Client: The target is the bacterial toxin YhaV: MNDDTVEVNGWTIYAHPLFLDQLEAMTAAVEKAREKDPKGYKKKRAAKLLAAVLKVAFEDIPSDPTRDAYRQGGTLGDDYKHWFRAKFLQQFRLFFRYQQSASSMIIVLAWVNDDSTLRAYESANDAYAVFRRMLDRGNPPDTWKELLAAASDTGAASRLTRVARKR

The starting design is an 89-residue minibinder: SREDEFVKKIFEILKAFTEAGGTPEAGRKALELVEKELRKYGFTENQVMSLANILALIQMFIVEDKYTEQDIEDVVDSFVRLQIKRYLN

The predicted pose of the binder on its target:
Amino acid sequence: MNDDTVEVNGWTIYAHPLFLDQLEAMTAAVEKAREKDPKGYKKKRAAKLLAAVLKVAFEDIPSDPTRDAYRQGGTLGDDYKHWFRAKFLQQFRLFFRYQQSASSMIIVLAWVNDDSTLRAYESANDAYAVFRRMLDRGNPPDTWKELLAAASDTGAASRLTRVARKR
Amino acid sequence: SREDEFVKKIFEILKAFTEAGGTPEAGRKALELVEKELRKYGFTENQVMSLANILALIQMFIVEDKYTEQDIEDVVDSFVRLQIKRYLN
Repeated sequence: MNDDTVEVNGWTIYAHPLFLDQLEAMTAAVEKAREKDPKGYKKKRAAKLLAAVLKVAFEDIPSDPTRDAYRQGGTLGDDYKHWFRAKFLQQFRLFFRYQQSASSMIIVLAWVNDDSTLRAYESANDAYAVFRRMLDRGNPPDTWKELLAAASDTGAASRLTRVARKR
Repeated sequence: SREDEFVKKIFEILKAFTEAGGTPEAGRKALELVEKELRKYGFTENQVMSLANILALIQMFIVEDKYTEQDIEDVVDSFVRLQIKRYLN
């Protein structure tokens, strides 16, 4: 655990397996693009998306996760005001929570919406509807204790460190 | 094997969507088919929703980055088999 901890700007960063599955999929797509075009792959959509996600996750959010701009208010519904999200690339939202106390500063990254052609009617507002439905079904867990337990598990922490190291 | 057939089926659904021109109607149908196959294979409803969304993301890259059919198959195959190992083993 100690060697598998990502810390930025005093914040310990964890990611829920939902987000880790997404990061691994994006990484695989970028690696395929790099194999095909080592000099040009960074201009591809997959590489631009992954780079933006990593910047938001490891730079923007940890610089100050408490920003008013990250509050979605009641958009997920009144029961979910404790969920925050960072907006990027027009229609993408990275959903996260943070906990700040005298003894700890923790960020848990949970999920990013997709803007895929399979969901042709997806919009920024649809991202909230999708995530709201995921929360209603318990994945990711809405309680801080369950969310943190899943994200700080040794396997999850190791997966996140691997992604953070590659950026 | 059953796993091989499942992986191939997921790939064929995504390929068919691409060949249909990527319209909203084809996208909804493809998503429904992916979710059905995931559920049939044994993923829970929460897993079905999350994994289908990731497959949609992979499909976006396929269309926009002009991956070859073989590149698509490789990425889908590795992702789907990893999810089986991680969640169903």

What is the site like?

Consultant: It is largely helical. The target's nonpolar Ala25, Met26, Ala29, Ala46 and Leu49 are accompanied by acidic Asp21 and Glu24, basic Lys32, Arg45 and Arg137, and a loop from Asp114 to Leu118. Every structure and outcome here is predicted, with no measurements behind it.

Client: Binder Phe61, in helix 3, rests against target Met26, Ala29, Arg45, Ala46 and Leu49. How is binding affected by changing phenylalanine 61 to glutamate?

Consultant: Very negatively, in the prediction. No reliable bound arrangement emerges, probably because a charge is costly to bury in that mostly nonpolar patch.

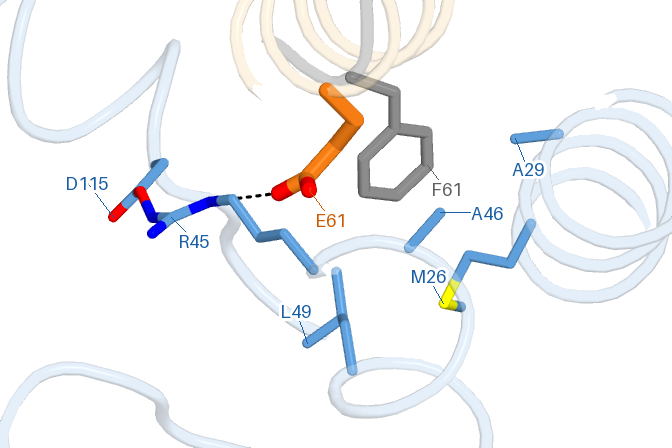
Binder phenylalanine 61 to glutamate near target Met26, Ala29 and Leu49, with the old side chain gray, the new one orange and target residues blue. Here and below, any dashes link polar atoms that lie close in one sampled model; the text goes by what most predictions agree on, which may be fewer bonds.

Client: Binder Met49 touches target Val130, Arg133 and Met134. Methionine 49 to glutamate: keep or toss?

Consultant: Keep; predicted binding improves, making this the current lead. Glu49 forms salt bridges with target Arg133 and Arg137, which likely outweigh the lost nonpolar packing.

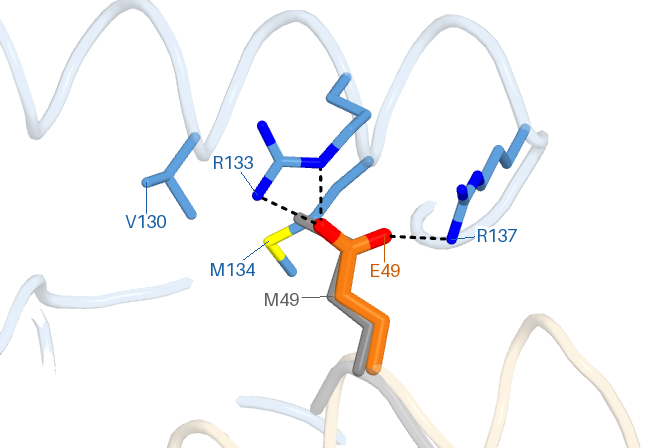
Binder methionine 49 to glutamate, with target Val130, Arg133, Met134 and Arg137.

Client: Binder Leu55 has no steady target contact, while binder Arg86 pairs with target Asp21 and Glu24, near Arg159. What comes of leucine 55 to aspartate plus arginine 86 to histidine?

Consultant: A large reduction in predicted binding, with no dependable pose. Aspartate may destabilize the binder's helix, or histidine may suit the acidic patch poorly; the two effects can't be separated.

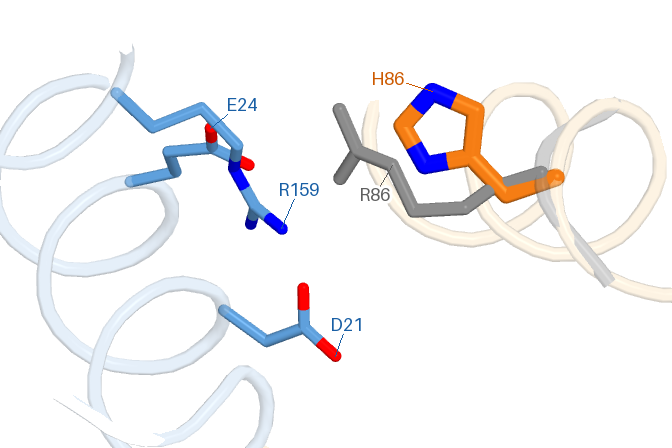
Binder arginine 86 to histidine, overlaid on the earlier pose, with target Asp21, Glu24 and Arg159.

Client: Binder Asn46 hydrogen-bonds to target Arg137's backbone and touches Asn139; binder Ala56 touches target Leu118. How would you classify asparagine 46 to glutamate with alanine 56 to valine?

Consultant: Neutral for predicted affinity, so neither carries forward. Glu46 makes a backbone hydrogen bond with target Asn139, and Val56 has no lasting contact. Small gains and losses may cancel.

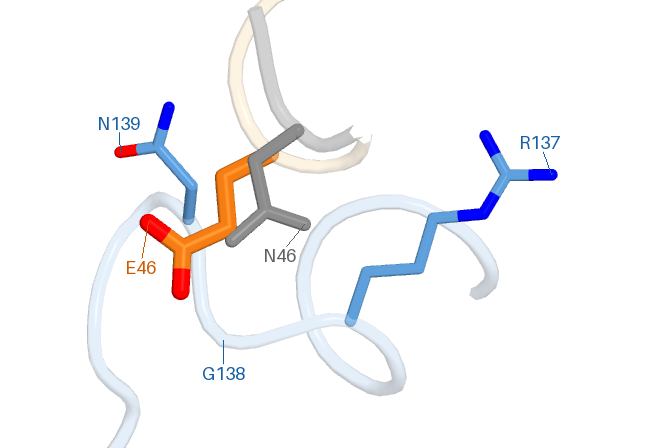
Binder asparagine 46 to glutamate, with target Arg137, Gly138 and Asn139.

Client: Binder Asp65 contacts target Lys44 and hydrogen-bonds to the backbone of Arg45 and Ala46. Does aspartate 65 to serine enhance affinity over the current lead?

Consultant: No, predicted affinity is greatly diminished. Ser65 only grazes target Ala46. Aspartate's carboxylate probably caps the exposed backbone amides where a target helix begins, a job the short, neutral serine does not take over.

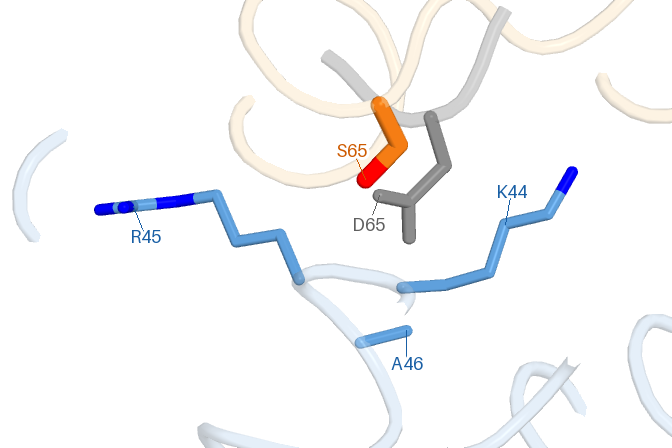
Binder aspartate 65 to serine, with target Lys44, Arg45 and Ala46.

Client: Binder Ile54, in helix 3, lies against target Asp21 and Gln22. How does isoleucine 54 to histidine affect binding?

Consultant: Negatively, by a wide predicted margin. The mutant finds no convincing placement, suggesting too little room for a ring against this target helix.

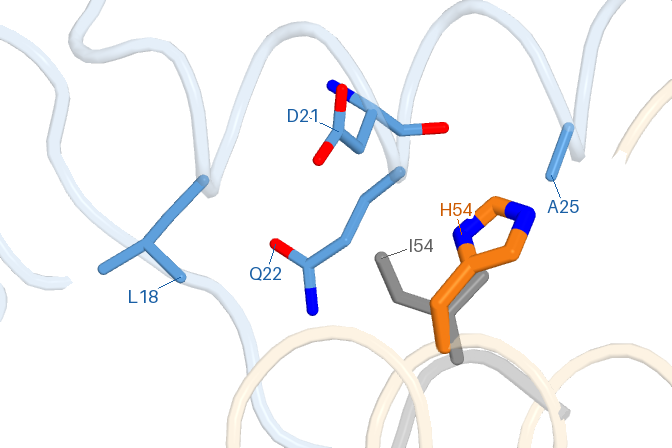
Binder isoleucine 54 to histidine, with target Leu18, Asp21, Gln22 and Ala25.

Client: Binder Ala30, in helix 2, brushes target Leu118, and binder Val75, in helix 4, meets target Lys32. Alanine 30 to glutamate with valine 75 to proline: keep or toss?

Consultant: Toss; modelled binding worsens sharply and the pose becomes uncertain. Proline tends to break helices, making it the likelier cause, though glutamate could contribute.

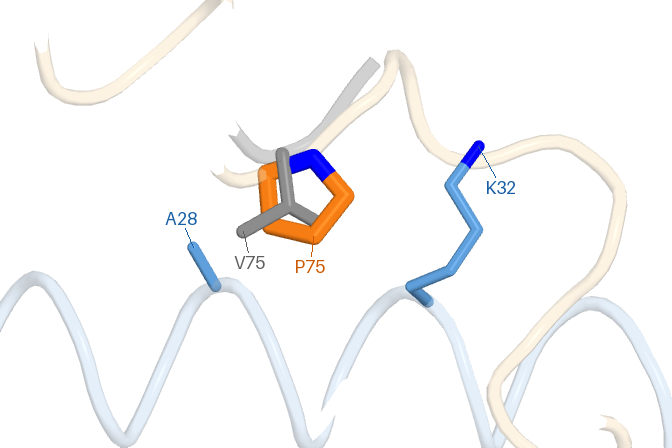
Binder valine 75 to proline, overlaid on the earlier pose, with target Ala28 and Lys32.

Client: Binder Phe79, in helix 4, covers target Ala25, while binder Leu55 lacks a regular target partner. What is the outcome of leucine 55 to arginine with phenylalanine 79 to tryptophan?

Consultant: A steep reduction in computed binding, without a trustworthy complex. Tryptophan may be too large, or the binder's fold may need Leu55. Both mutants that put a charge there fare badly, but neither isolates it.

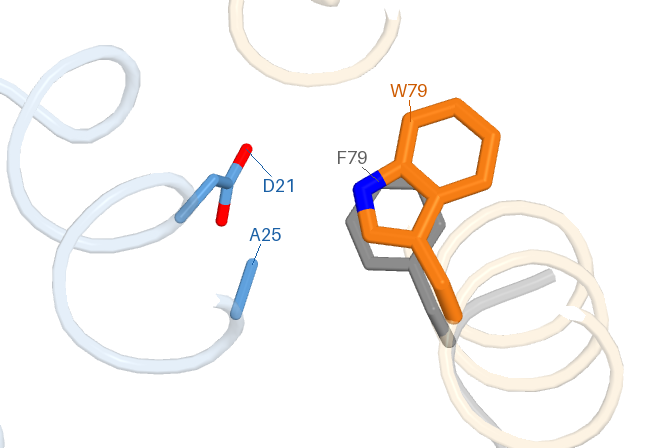
Binder phenylalanine 79 to tryptophan, overlaid on the earlier pose, with target Asp21 and Ala25.

Client: Binder Asp65 holds the backbone of target Arg45 and Ala46. Is aspartate 65 to glutamine enhancing, neutral or detrimental?

Consultant: Strongly detrimental to predicted affinity. Gln65 still leans on target Lys44, but the hydrogen bonds disappear. Polarity alone apparently cannot replace aspartate's charge and length.

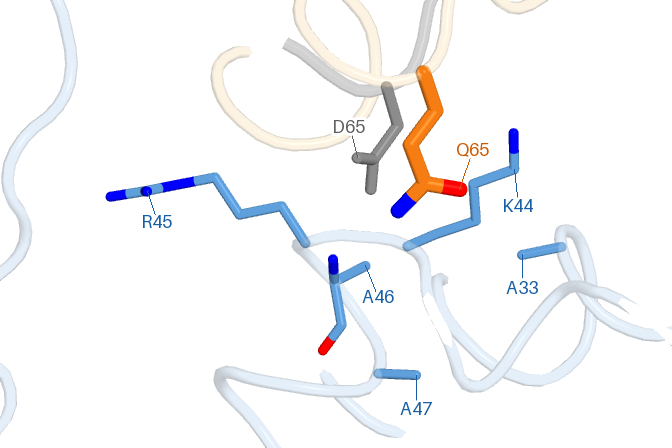
Binder aspartate 65 to glutamine, with target Lys44, Arg45 and Ala46.

Client: Binder Asn53 hydrogen-bonds to target Arg119, and binder Arg86 bridges target Asp21 and Glu24 beside Arg159. Does asparagine 53 to serine with arginine 86 to asparagine enhance affinity?

Consultant: Yes, predicted affinity is enhanced, and this becomes the current lead. Ser53 lightly touches target Gln22, Trp111, Asp114 and Arg119, while Asn86 has no consistent contact. The contacts don't readily explain the gain. Relief of repulsion from target Arg159 is possible, but neither change can be credited alone.

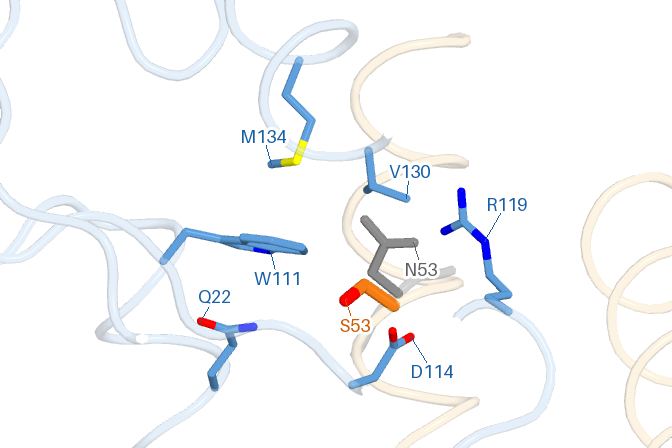
Binder asparagine 53 to serine, with target Gln22, Trp111, Asp114 and Arg119.

Client: Binder Ile54 still meets target Asp21 and Gln22, and binder Gln59 skims target Leu118. How is binding affected by isoleucine 54 to glycine with glutamine 59 to leucine?

Consultant: Very positively, according to the prediction, so both join the current lead. Gly54 scarcely contacts target Asp21, Gln22 and Ala25, and Leu59 has no steady target partner. The binder shifts: its Ser50 gains a hydrogen bond to target Pro17's backbone and contact with Leu18, while its Glu49 trades the bridge to target Arg133 for a hydrogen bond to Asn139. Less bulk at 54 may let the helix settle better, consistent with the histidine result, though Leu59 could also matter.

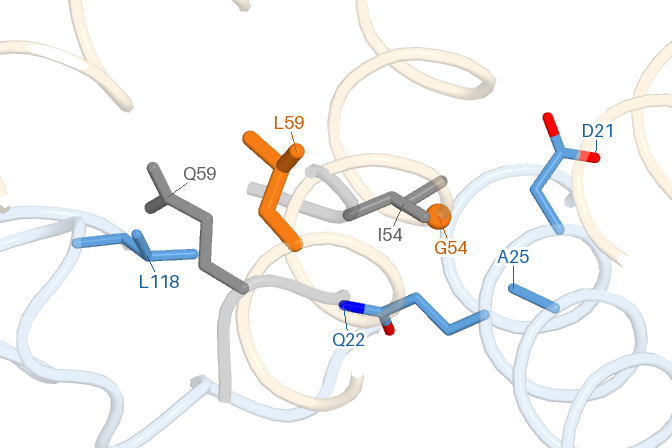
Binder isoleucine 54 to glycine and glutamine 59 to leucine, with target Asp21, Gln22, Ala25 and Leu118.

Client: Binder Gly27 and Arg28, in helix 2, just reach target Leu118. Glycine 27 to tryptophan with arginine 28 to valine: keep or toss?

Consultant: Either, since expected binding is about the same; the current lead stays. Trp27 merely brushes target Asp114 and Val28 makes no persistent contact, so these positions seem peripheral.

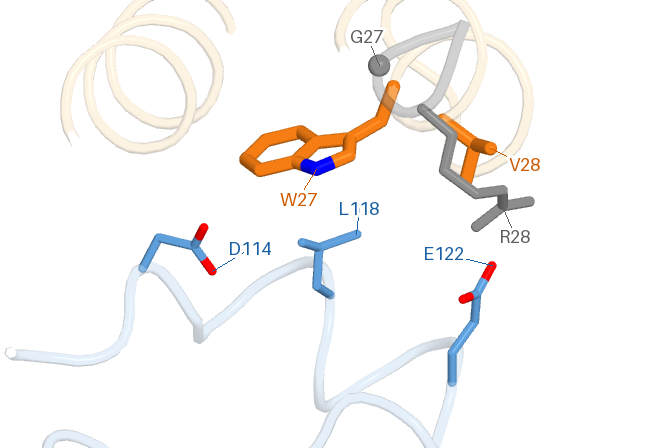
Binder glycine 27 to tryptophan and arginine 28 to valine, with target Asp114, Leu118 and Glu122.

Client: Binder Asp65 now sits against target Lys44 and Arg45, still bonded to the backbone of Arg45 and Ala46. What results from aspartate 65 to phenylalanine?

Consultant: A large drop in predicted binding. The ring contacts target Ala33, Lys44 and Ala46, but that packing apparently cannot repay the lost hydrogen bonds.

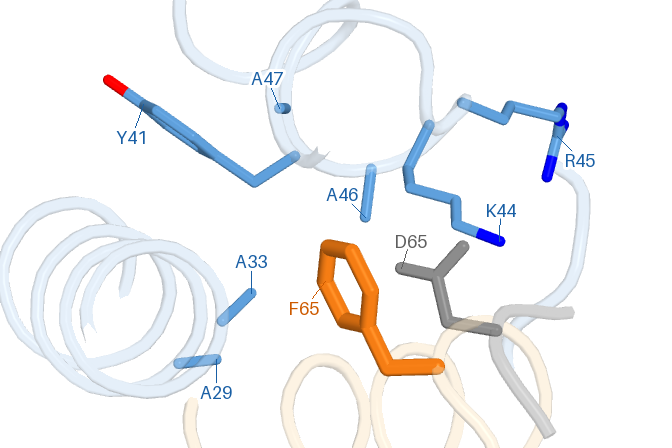
Binder aspartate 65 to phenylalanine, with target Ala33, Lys44, Arg45 and Ala46.

Client: Binder Asn46 touches target Asn139, and binder Tyr87 hydrogen-bonds to target Asp21 and Arg159. How would you classify asparagine 46 to histidine with tyrosine 87 to glutamate?

Consultant: Neutral for modelled affinity, so neither is retained. His46 keeps the same contact. Glu87 forms a salt bridge with target Arg159 but approaches the negative Asp21, so attraction and repulsion may balance.

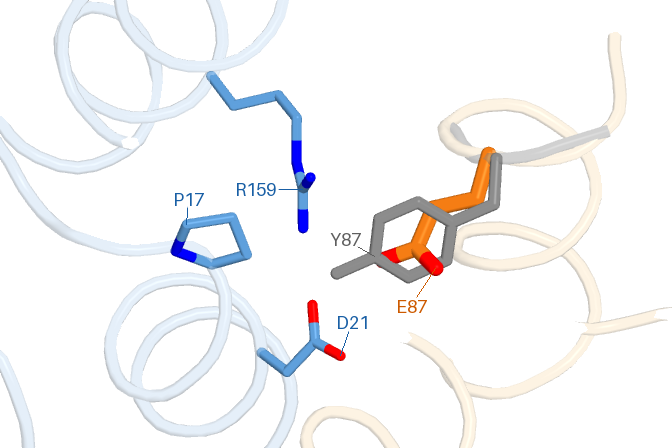
Binder tyrosine 87 to glutamate, with target Pro17, Asp21 and Arg159.

Client: With binder Asn46 against target Asn139, does asparagine 46 to aspartate alone improve on the current lead?

Consultant: No, predicted affinity is comparable, and Asn46 stays. Asp46 keeps that contact and adds a backbone hydrogen bond to it. The position appears tolerant, as the glutamate and histidine mutants also suggest.

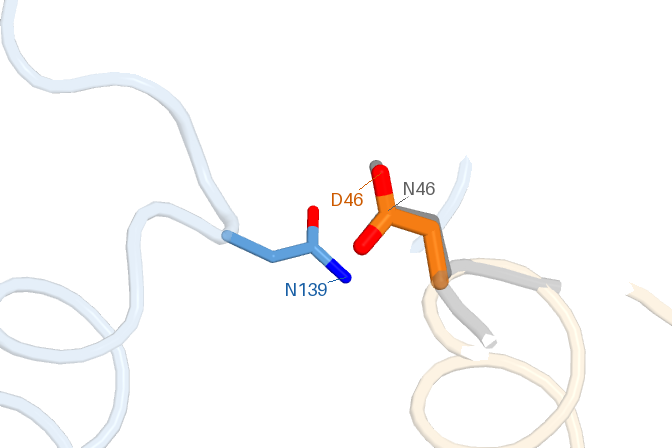
Binder asparagine 46 to aspartate, with target Asn139.

Client: Binder Gly54 grazes target Asp21, Gln22 and Ala25; binder Gln83 hydrogen-bonds to target Glu24 and Arg159. How is binding affected by glycine 54 to alanine with glutamine 83 to phenylalanine?

Consultant: Hardly at all in the prediction, so the current lead stands. Ala54 fits against target Asp21 and Gln22, while Phe83 exchanges the hydrogen bonds for contact with Asp21. A methyl group seems acceptable at 54, although the changes could offset each other.

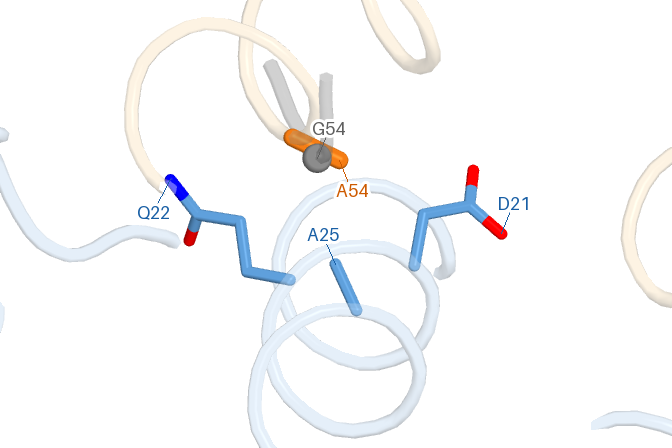
Binder glycine 54 to alanine, with target Asp21, Gln22 and Ala25.

Client: Which design comes out best overall?

Consultant: This one: SREDEFVKKIFEILKAFTEAGGTPEAGRKALELVEKELRKYGFTENQVESLASGLALILMFIVEDKYTEQDIEDVVDSFVRLQIKNYLN

It carries methionine 49 to glutamate, asparagine 53 to serine, isoleucine 54 to glycine, glutamine 59 to leucine and arginine 86 to asparagine. Its predicted binding is far better than the starting design's, and its interface is modelled with confidence.

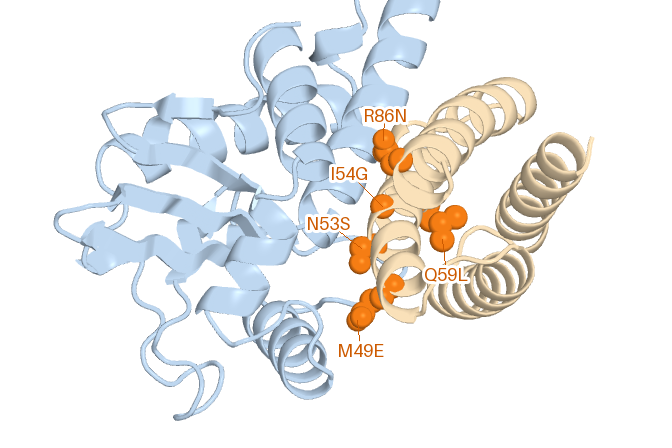
The whole final complex, with the target pale blue, the binder pale orange and side chains that differ from the start as orange spheres.

Client: So what does this target want from a binder?

Consultant: The predictions favor an interface carried by binder helices 3 and 4. On helix 3, they favor a large nonpolar Phe61 against target Met26, Ala29, Ala46 and Leu49, and Asp65 bonded to the backbone of target Arg45 and Ala46. An acidic residue at binder position 49 suits target Arg137, and a small one at 54 appears to suit the helix opposite, though that evidence comes from paired changes.

On helix 4, the best design keeps nonpolar Val75 and Phe79 around target Ala25 to Ala29, with neutral, polar Gln83, Asn86 and Tyr87 facing the mixed charges of target Asp21, Glu24 and Arg159. Binder positions 27, 28, 46, 83 and 87 seem to allow some variety.

The predictions argue against glutamate at binder position 61, histidine at 54 and replacing Asp65. Less certainly, they also disfavor a charge at 55, proline at 75 and extra bulk at 79.